Biochemist: The target is histone H1-like protein Hc1 from Cytophagales: MQICVLKNNEMKKFEELKTLVSSLEEDMDKFYNKQNGAAGTRLRKAMQDMKNLAQEIRTEVQETKNKEA

The starting binder is a nanobody: QVQLVESGGGLVQPRGSLRLSCAASGFTSGITRVSWYRQAPGKEREMVSTIFMASGVTNYSDSVKGRFTISRDNAKNTVYLHMNSLKPEDTAVYYCNAVDGRSTPWGQGTQVTVSS

Predicted complex (target, then binder):
């Protein structure tokens, strides 16, 4: 059985977070092991996207808790 | 307030190509993510592709992976959906959606029809 994507599916945002984390592996190596400055710039940008997405999830959890109260 | 306008829809033959545009206006600097969705008659709206605006990381649904490409032109505040190898199953109204802080504006949609 396939779980369909519903509007504002919270699992969808979690899957997007996994996508961002996966995108970092090559640049982590290039920056920390090979001193590649451009990879460092890309890492910072991906971390900014992750920060924003994490804040969205925090907000959704809080709103869900408020509705249950 | 961010406003989104889709364009580029139309009638296309199977295996054809089409490029959709999602032009953003207003205070666009807060947009963190733009997605394309589509809705066929009698079906639920489904995600097609997403681009993260800081990193440029992209994501695609399995049904379009390898055939569609999402891209952006920051100078024009526009996100594109390049659709190749189109199938009748791709027929739908295509919508763009942005995340702008707590706001998630939608465009009005553009019709794509792939004739069988």
């Amino acid at each position: 059985m396939q779980i369909c994507v519903l509007k504002n599916n919270e699992m969808k945002k979690f899957e997007e977070l996994k996508t961002l984390v996966s995108s970092l592996e090559e640049d982590m190596d290039k920056f920390y092991n090979k001193q590649n400055g451009a990879a460092g710039t890309r890492l910072r940008k991906a971390m900014q996207d992750m920060k924003n997405l994490a804040q969205e999830i925090r907000t959704e959890v809080q709103e869900t808790k408020n509705k249950e109260a | 307030q961010v406003q989104l306008v889709e364009s580029g829809g139309g009638l296309v033959q199977p295996r054809g190509s089409l490029r959709l545009s999602c032009a953003a206006s207003g205070f666009t600097s807060g947009i963190t993510r733009v997605s394309w969705y589509r809705q066929a008659p009698g079906k639920e709206r489904e995600m097609v592709s997403t681009i993260f605006m800081a990193s440029g990381v992209t994501n695609y649904s399995d049904s379009v992976k390898g055939r569609f490409t999402i891209s952006r032109d920051n100078a024009k505040n526009t996100v594109y959906l390049h659709m190749n190898s189109l199938k009748p199953e791709d027929t739908a109204v295509y919508y763009c959606n942005a995340v702008d802080g707590r706001s998630t504006p939608w465009g009005q949609g553009t019709q794509v029809t792939v004739s069988s």

How does it sit?

Structural biologist: Every structure and outcome here is computed, not measured. With each chain numbered sequentially, the binder's CDR2 lies against the target's helices. Its Phe52 touches target Glu16, Leu20, Asp49 and Leu53, its Ser55 hydrogen-bonds to target Asp49, and its Val57 rests on target Leu20 and Ser23. In CDR1, Arg33 forms a salt bridge with target Glu56. Each round mutates the working design, which is replaced only by a predicted improvement.

Biochemist: With Ser55Arg/Thr58Ser, would you call the binder stronger or weaker?

Structural biologist: Much weaker in the prediction, with no reliable pose. Binder Ser55 fits against target Lys45 and Ala46 while bonding to Asp49. Arginine may be too bulky there, although two mutations arrive together.

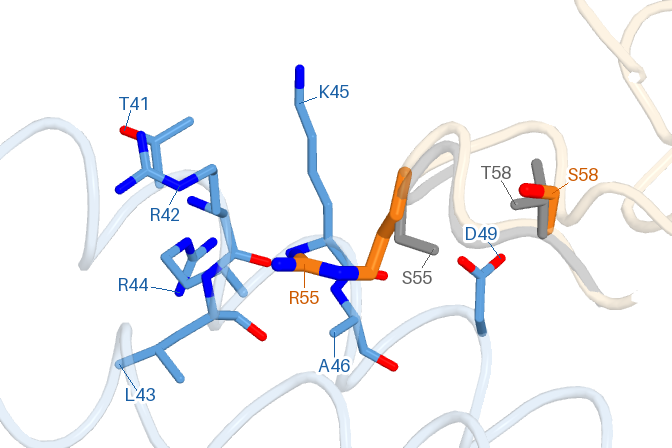
Ser55Arg/Thr58Ser overlaid on the earlier pose near target Lys45, Ala46 and Asp49, with old side chains gray, new ones orange and target residues blue. In every panel, a dashed line is a polar contact in that particular model; the description keeps to bonds found in a majority of the models.

Biochemist: Would Thr32Ser/Ser55Lys strengthen the grip?

Structural biologist: No, the predicted grip weakens sharply, and the binder's placement becomes uncertain. The pair alters both binder Thr32, which touches target Asn52, and Ser55. Lysine's charge complements target Asp49, but perhaps cannot replace serine's short-range hydrogen bond.

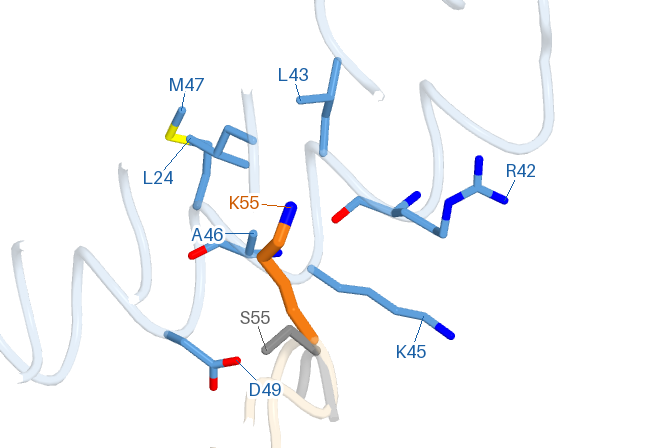
Ser55Lys overlaid on the earlier pose near target Lys45, Ala46 and Asp49.

Biochemist: Suppose Thr32Ile/Phe52Gly is introduced. What happens?

Structural biologist: Predicted binding weakens, and no convincing pose emerges. Glycine removes the ring lying on target Leu20 and Leu53, a plausible cost, though isoleucine beside target Asn52 could contribute.

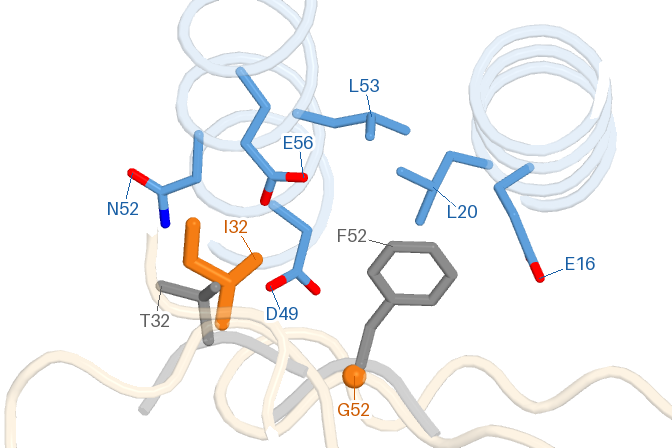
Thr32Ile/Phe52Gly overlaid on the earlier pose near target Leu20, Asn52 and Leu53.

Biochemist: Does Thr58Ser alone push affinity up or down?

Structural biologist: Up, by prediction, so it joins the working design. Either residue only grazes target Thr19, and binder Thr50 stops packing against target Glu16, so the contacts don't explain the gain. It does implicate Ser55Arg in the first round.

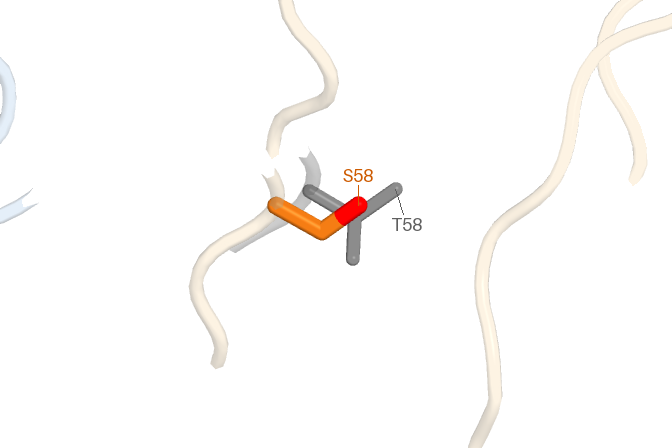
Thr58Ser, with no target residue close enough to draw.

Biochemist: Does Thr32Gln tighten or loosen the modelled complex?

Structural biologist: It loosens it. Threonine rests against target Asn52, whereas glutamine yields no dependable pose. A longer, neutral amide apparently suits this CDR1 position less well.

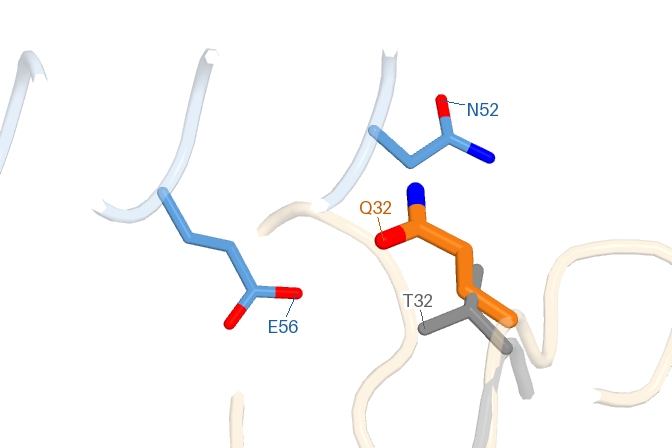
Thr32Gln beside target Asn52 and Glu56.

Biochemist: Is binding lost with Ser55Gln/Val99Arg?

Structural biologist: Predicted binding declines, leaving the pose unresolved. Val99, in CDR3, only brushes target Glu56, while binder Ser55 bonds to target Asp49. Enlarging that serine is again suspect, but it isn't isolated.

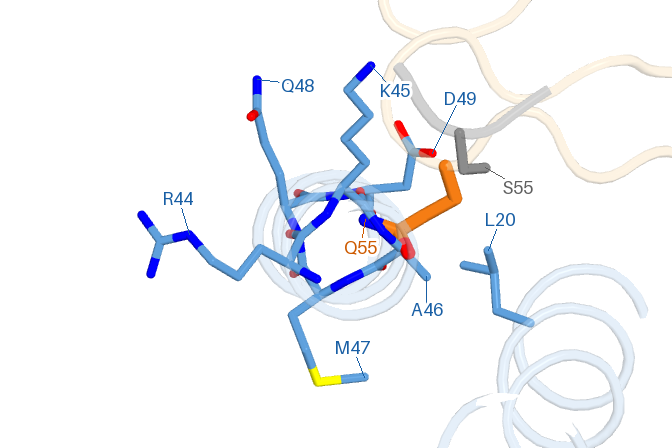
Ser55Gln overlaid on the earlier pose near target Lys45, Ala46 and Asp49.

Biochemist: Would Thr28Asp/Gly30Asp make a stronger or weaker binder?

Structural biologist: Weaker, the model suggests, with no trustworthy placement. Neither original CDR1 residue holds a steady target contact, so the cause is unclear. Added negative charge or lost glycine flexibility might disturb the loop.

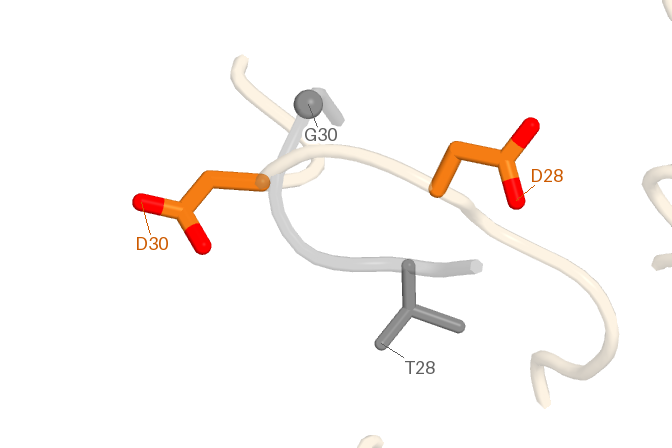
Thr28Asp/Gly30Asp overlaid on the earlier pose, with no target residue close enough to draw.

Biochemist: Would Thr32Arg/Ala54Asn strengthen the hold on the target?

Structural biologist: Yes, predicted binding strengthens, and both are kept. Binder Arg32 still touches target Asn52 and adds a salt bridge to Glu56, which neutral glutamine cannot form. Binder Asn54 packs against and hydrogen-bonds to target Asp49, where alanine offers a backbone bond. Together they seem to outweigh a lost salt bridge between binder Arg102 and target Glu63.

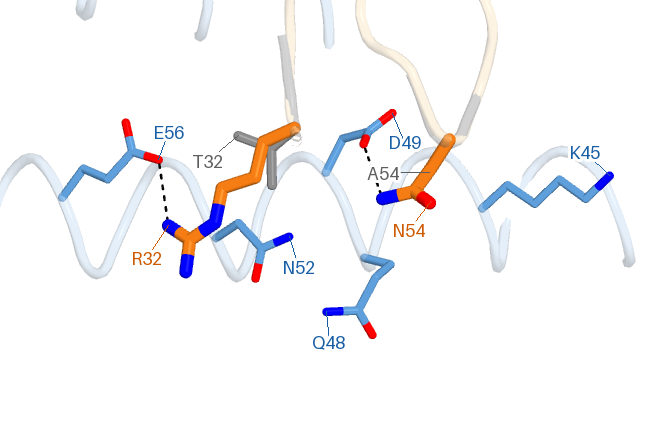
Thr32Arg/Ala54Asn beside target Asp49, Asn52 and Glu56.

Biochemist: Suppose Thr50Gly/Ser58Glu goes in. What happens to binding?

Structural biologist: It is expected to weaken. Glycine gives up binder Thr50's hydrogen bond to target Lys12, and binder Val57 leaves target Thr19. Glutamate, like serine, scarcely reaches that threonine, so it offers no evident compensation.

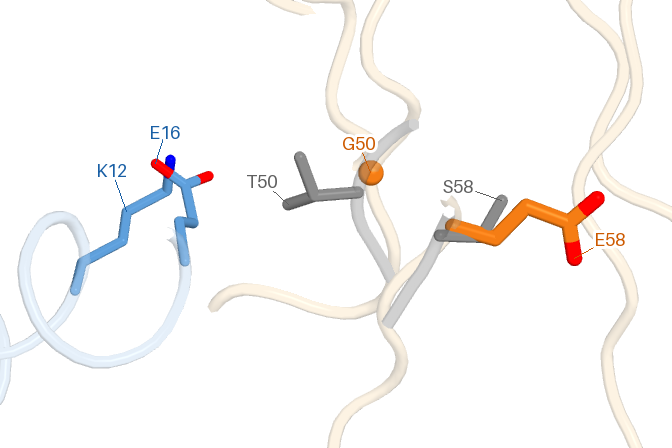
Thr50Gly/Ser58Glu with target Lys12 and Glu16.

Biochemist: Which way does Arg33Pro/Ser58Gly move affinity?

Structural biologist: Far down in the prediction, with no settled pose. Although near target Lys12 and Lys13, binder Arg33 now bridges both target Glu16 and Glu56. Proline removes that charge, and either mutation could also alter the backbone's shape.

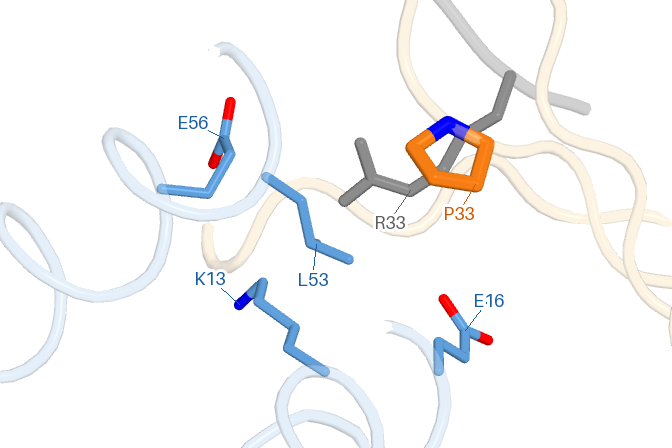
Arg33Pro beside target Lys13, Glu16 and Glu56.

Biochemist: In the model, does Asn59Gln tighten or loosen the complex?

Structural biologist: Neither; it is about the same, so the binder keeps Asn59. Glutamine trades packing on target Thr19 for hydrogen bonds to that residue and the target's Glu15 backbone. Binder Val57 loses its own Thr19 contact, so gains and losses may cancel.

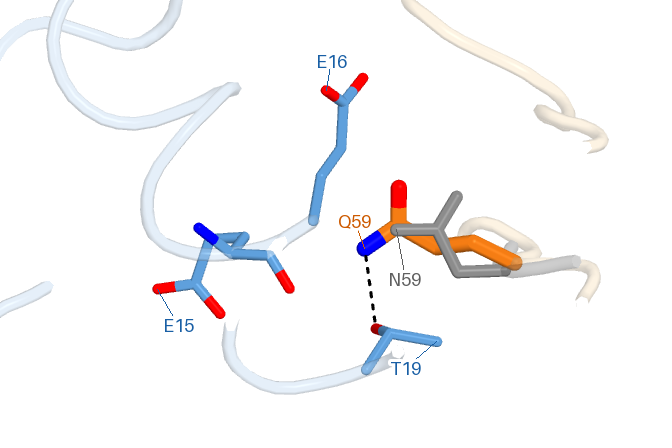
Asn59Gln beside target Glu15, Glu16 and Thr19.

Biochemist: Is binding lost with Phe52Asn/Val57Lys?

Structural biologist: Yes, predicted binding falls steeply, and no credible pose remains. Both original side chains cover target Leu20. Polar and charged replacements probably make poor partners for that hydrophobic surface.

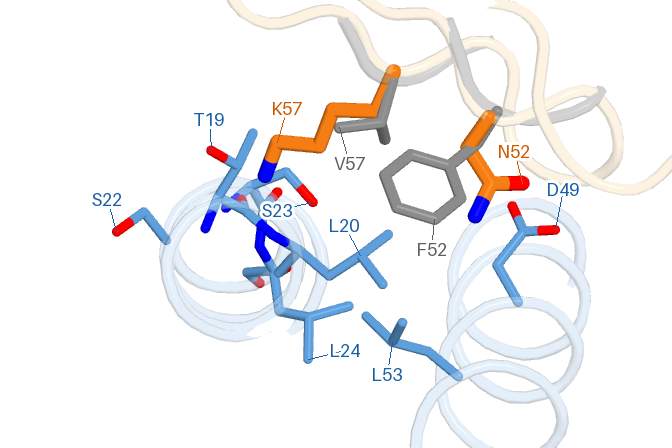
Phe52Asn/Val57Lys overlaid on the earlier pose near target Leu20, Ser23 and Leu53.

Biochemist: Would you call Phe52Tyr/Asn59Leu stronger or weaker?

Structural biologist: Weaker, as modelled. Tyrosine hydrogen-bonds to target Glu16 but loses Leu53, while the new leucine touches target Glu16 and Thr19. Binder Asn54 gains target Gln48, but binder Ser35 and Tyr37 release target Lys12, and binder Val57 leaves target Thr19. The new contacts apparently don't repay those losses.

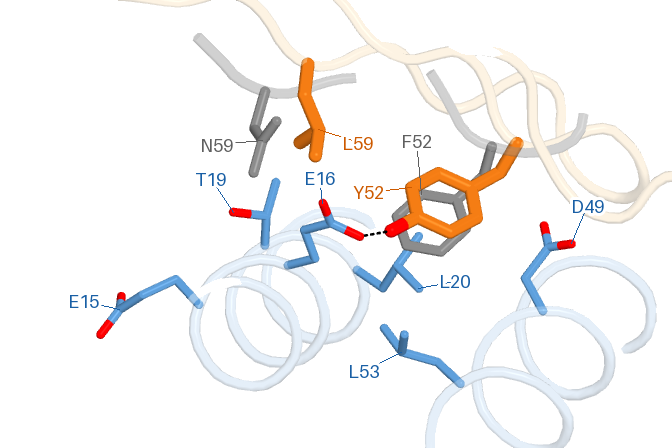
Phe52Tyr/Asn59Leu beside target Glu16, Thr19, Leu20 and Leu53.

Biochemist: Would Ser58His/Thr104Ser strengthen the grip?

Structural biologist: Yes, the computed grip improves, and both enter the working design. Histidine still only skims target Thr19, and CDR3 position 104 has no lasting contact either way. Binder Asn54 exchanges packing on target Asp49 for a hydrogen bond to the target's Lys45 backbone, so the benefit may be indirect.

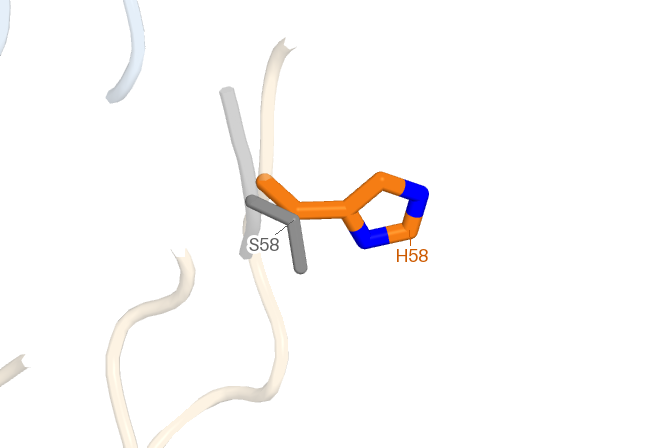
Ser58His, with no target residue close enough to draw.

Biochemist: Suppose Ser35Ile/Asn54Tyr is introduced. What follows?

Structural biologist: Little change in predicted binding, so neither is kept. Isoleucine packs against target Glu16, which serine hardly reaches. Tyrosine lies on target Lys45 and Gln48 without asparagine's hydrogen bonds. The pose shifts, gaining framework contacts with target Val5 and Leu6 while binder Phe52 and Val57 lose some packing.

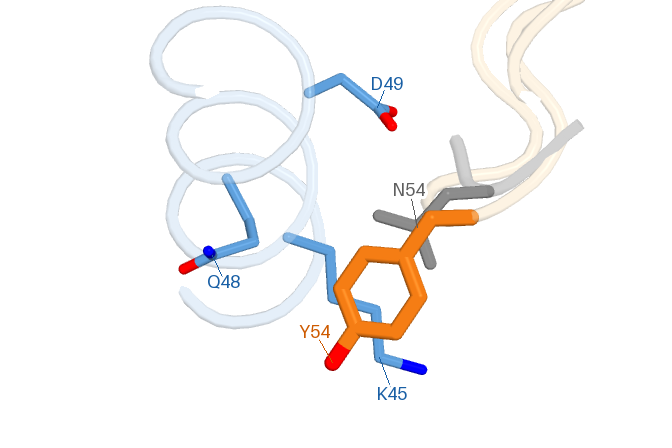
Asn54Tyr beside target Lys45, Gln48 and Asp49.

Biochemist: Does Ser29Asp/Phe52Trp push affinity up or down?

Structural biologist: Up, the model predicts, and both carry forward. By now phenylalanine touches target Glu16, Leu20 and Asp49; tryptophan covers Leu20, Asp49 and Leu53. The pose shifts, bringing binder Trp106 onto target Lys12, while binder Asn54 and the Ser55 backbone lose hydrogen bonds to target Asp49. The larger ring may span the leucines better, but binder Asp29 could contribute despite making no steady contact.

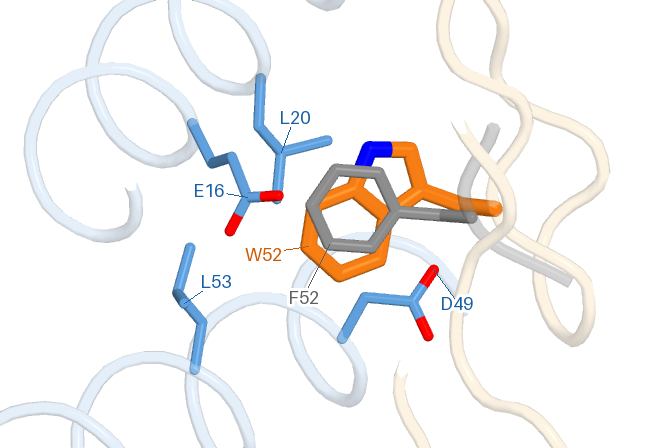
Phe52Trp beside target Glu16, Leu20, Asp49 and Leu53.

Biochemist: Does Ser103Thr tighten or loosen the modelled complex?

Structural biologist: Neither appreciably, so the working design stands. This CDR3 position makes no consistent target contact with either side chain, and binder Asn59 slips off target Thr19 at little apparent cost.

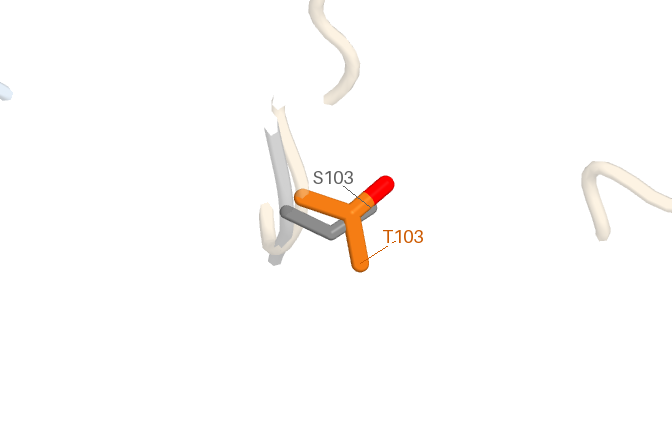
Ser103Thr, with no target residue close enough to draw.

Biochemist: Is binding lost with Ser35Gln/Trp52Leu?

Structural biologist: Yes, predicted binding drops greatly. Leucine retains target Leu20 and Asp49 but misses Leu53. In the shifted pose, binder Arg33 stops packing against target Glu16, and binder Asn97 releases target Lys12. New hydrogen bonds, from the glutamine to target Glu16 and from binder Asn54 to target Asp49, seem unable to compensate.

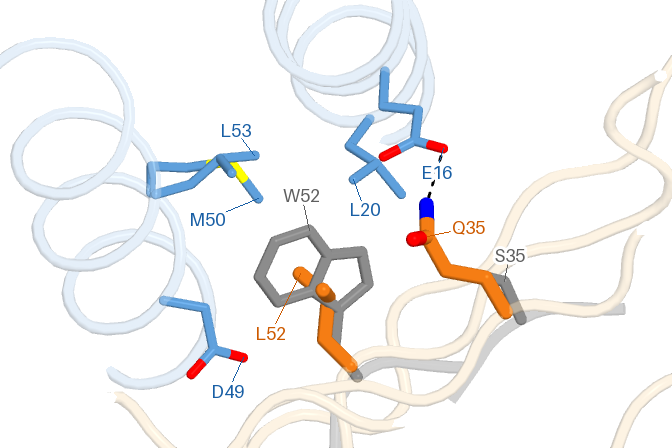
Ser35Gln/Trp52Leu beside target Glu16, Leu20, Asp49 and Leu53.

Biochemist: Which design comes out best overall?

Structural biologist: The one carrying Ser29Asp/Thr32Arg/Phe52Trp/Ala54Asn/Thr58His/Thr104Ser. It is predicted to bind far better than the start, with moderate confidence in its interface.

Its sequence is: QVQLVESGGGLVQPRGSLRLSCAASGFTDGIRRVSWYRQAPGKEREMVSTIWMNSGVHNYSDSVKGRFTISRDNAKNTVYLHMNSLKPEDTAVYYCNAVDGRSSPWGQGTQVTVSS

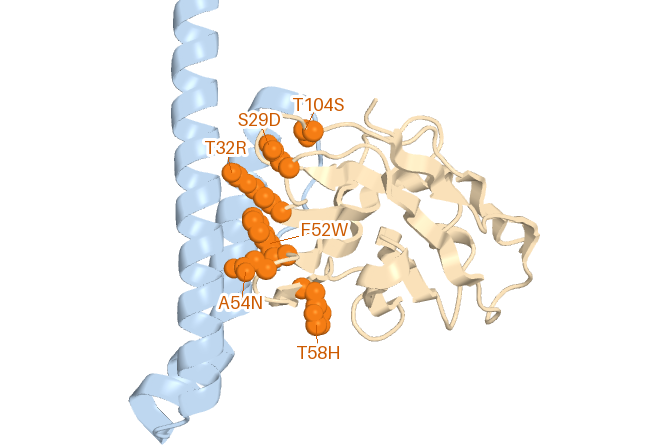
The final complex, with the target pale blue, the binder pale orange and side chains that differ from the start as orange spheres.

Biochemist: What does this target want from a binder?

Structural biologist: The predictions favor a large hydrophobic aromatic at binder position 52 across target Leu20 and Leu53, with binder Val57 alongside. They favor arginines at binder positions 32 and 33 facing target Glu56 and Glu16, and a small serine at 55 bonding to target Asp49. Position 54 of the binder seems more tolerant, while its framework Tyr37 and Trp106 cover target Leu6 and Lys12.

They disfavor long side chains at binder position 55, smaller or more polar ones at 52, lysine at 57, proline at 33 and glutamine at 32. All but the last come from paired mutations, so those warnings remain inferences.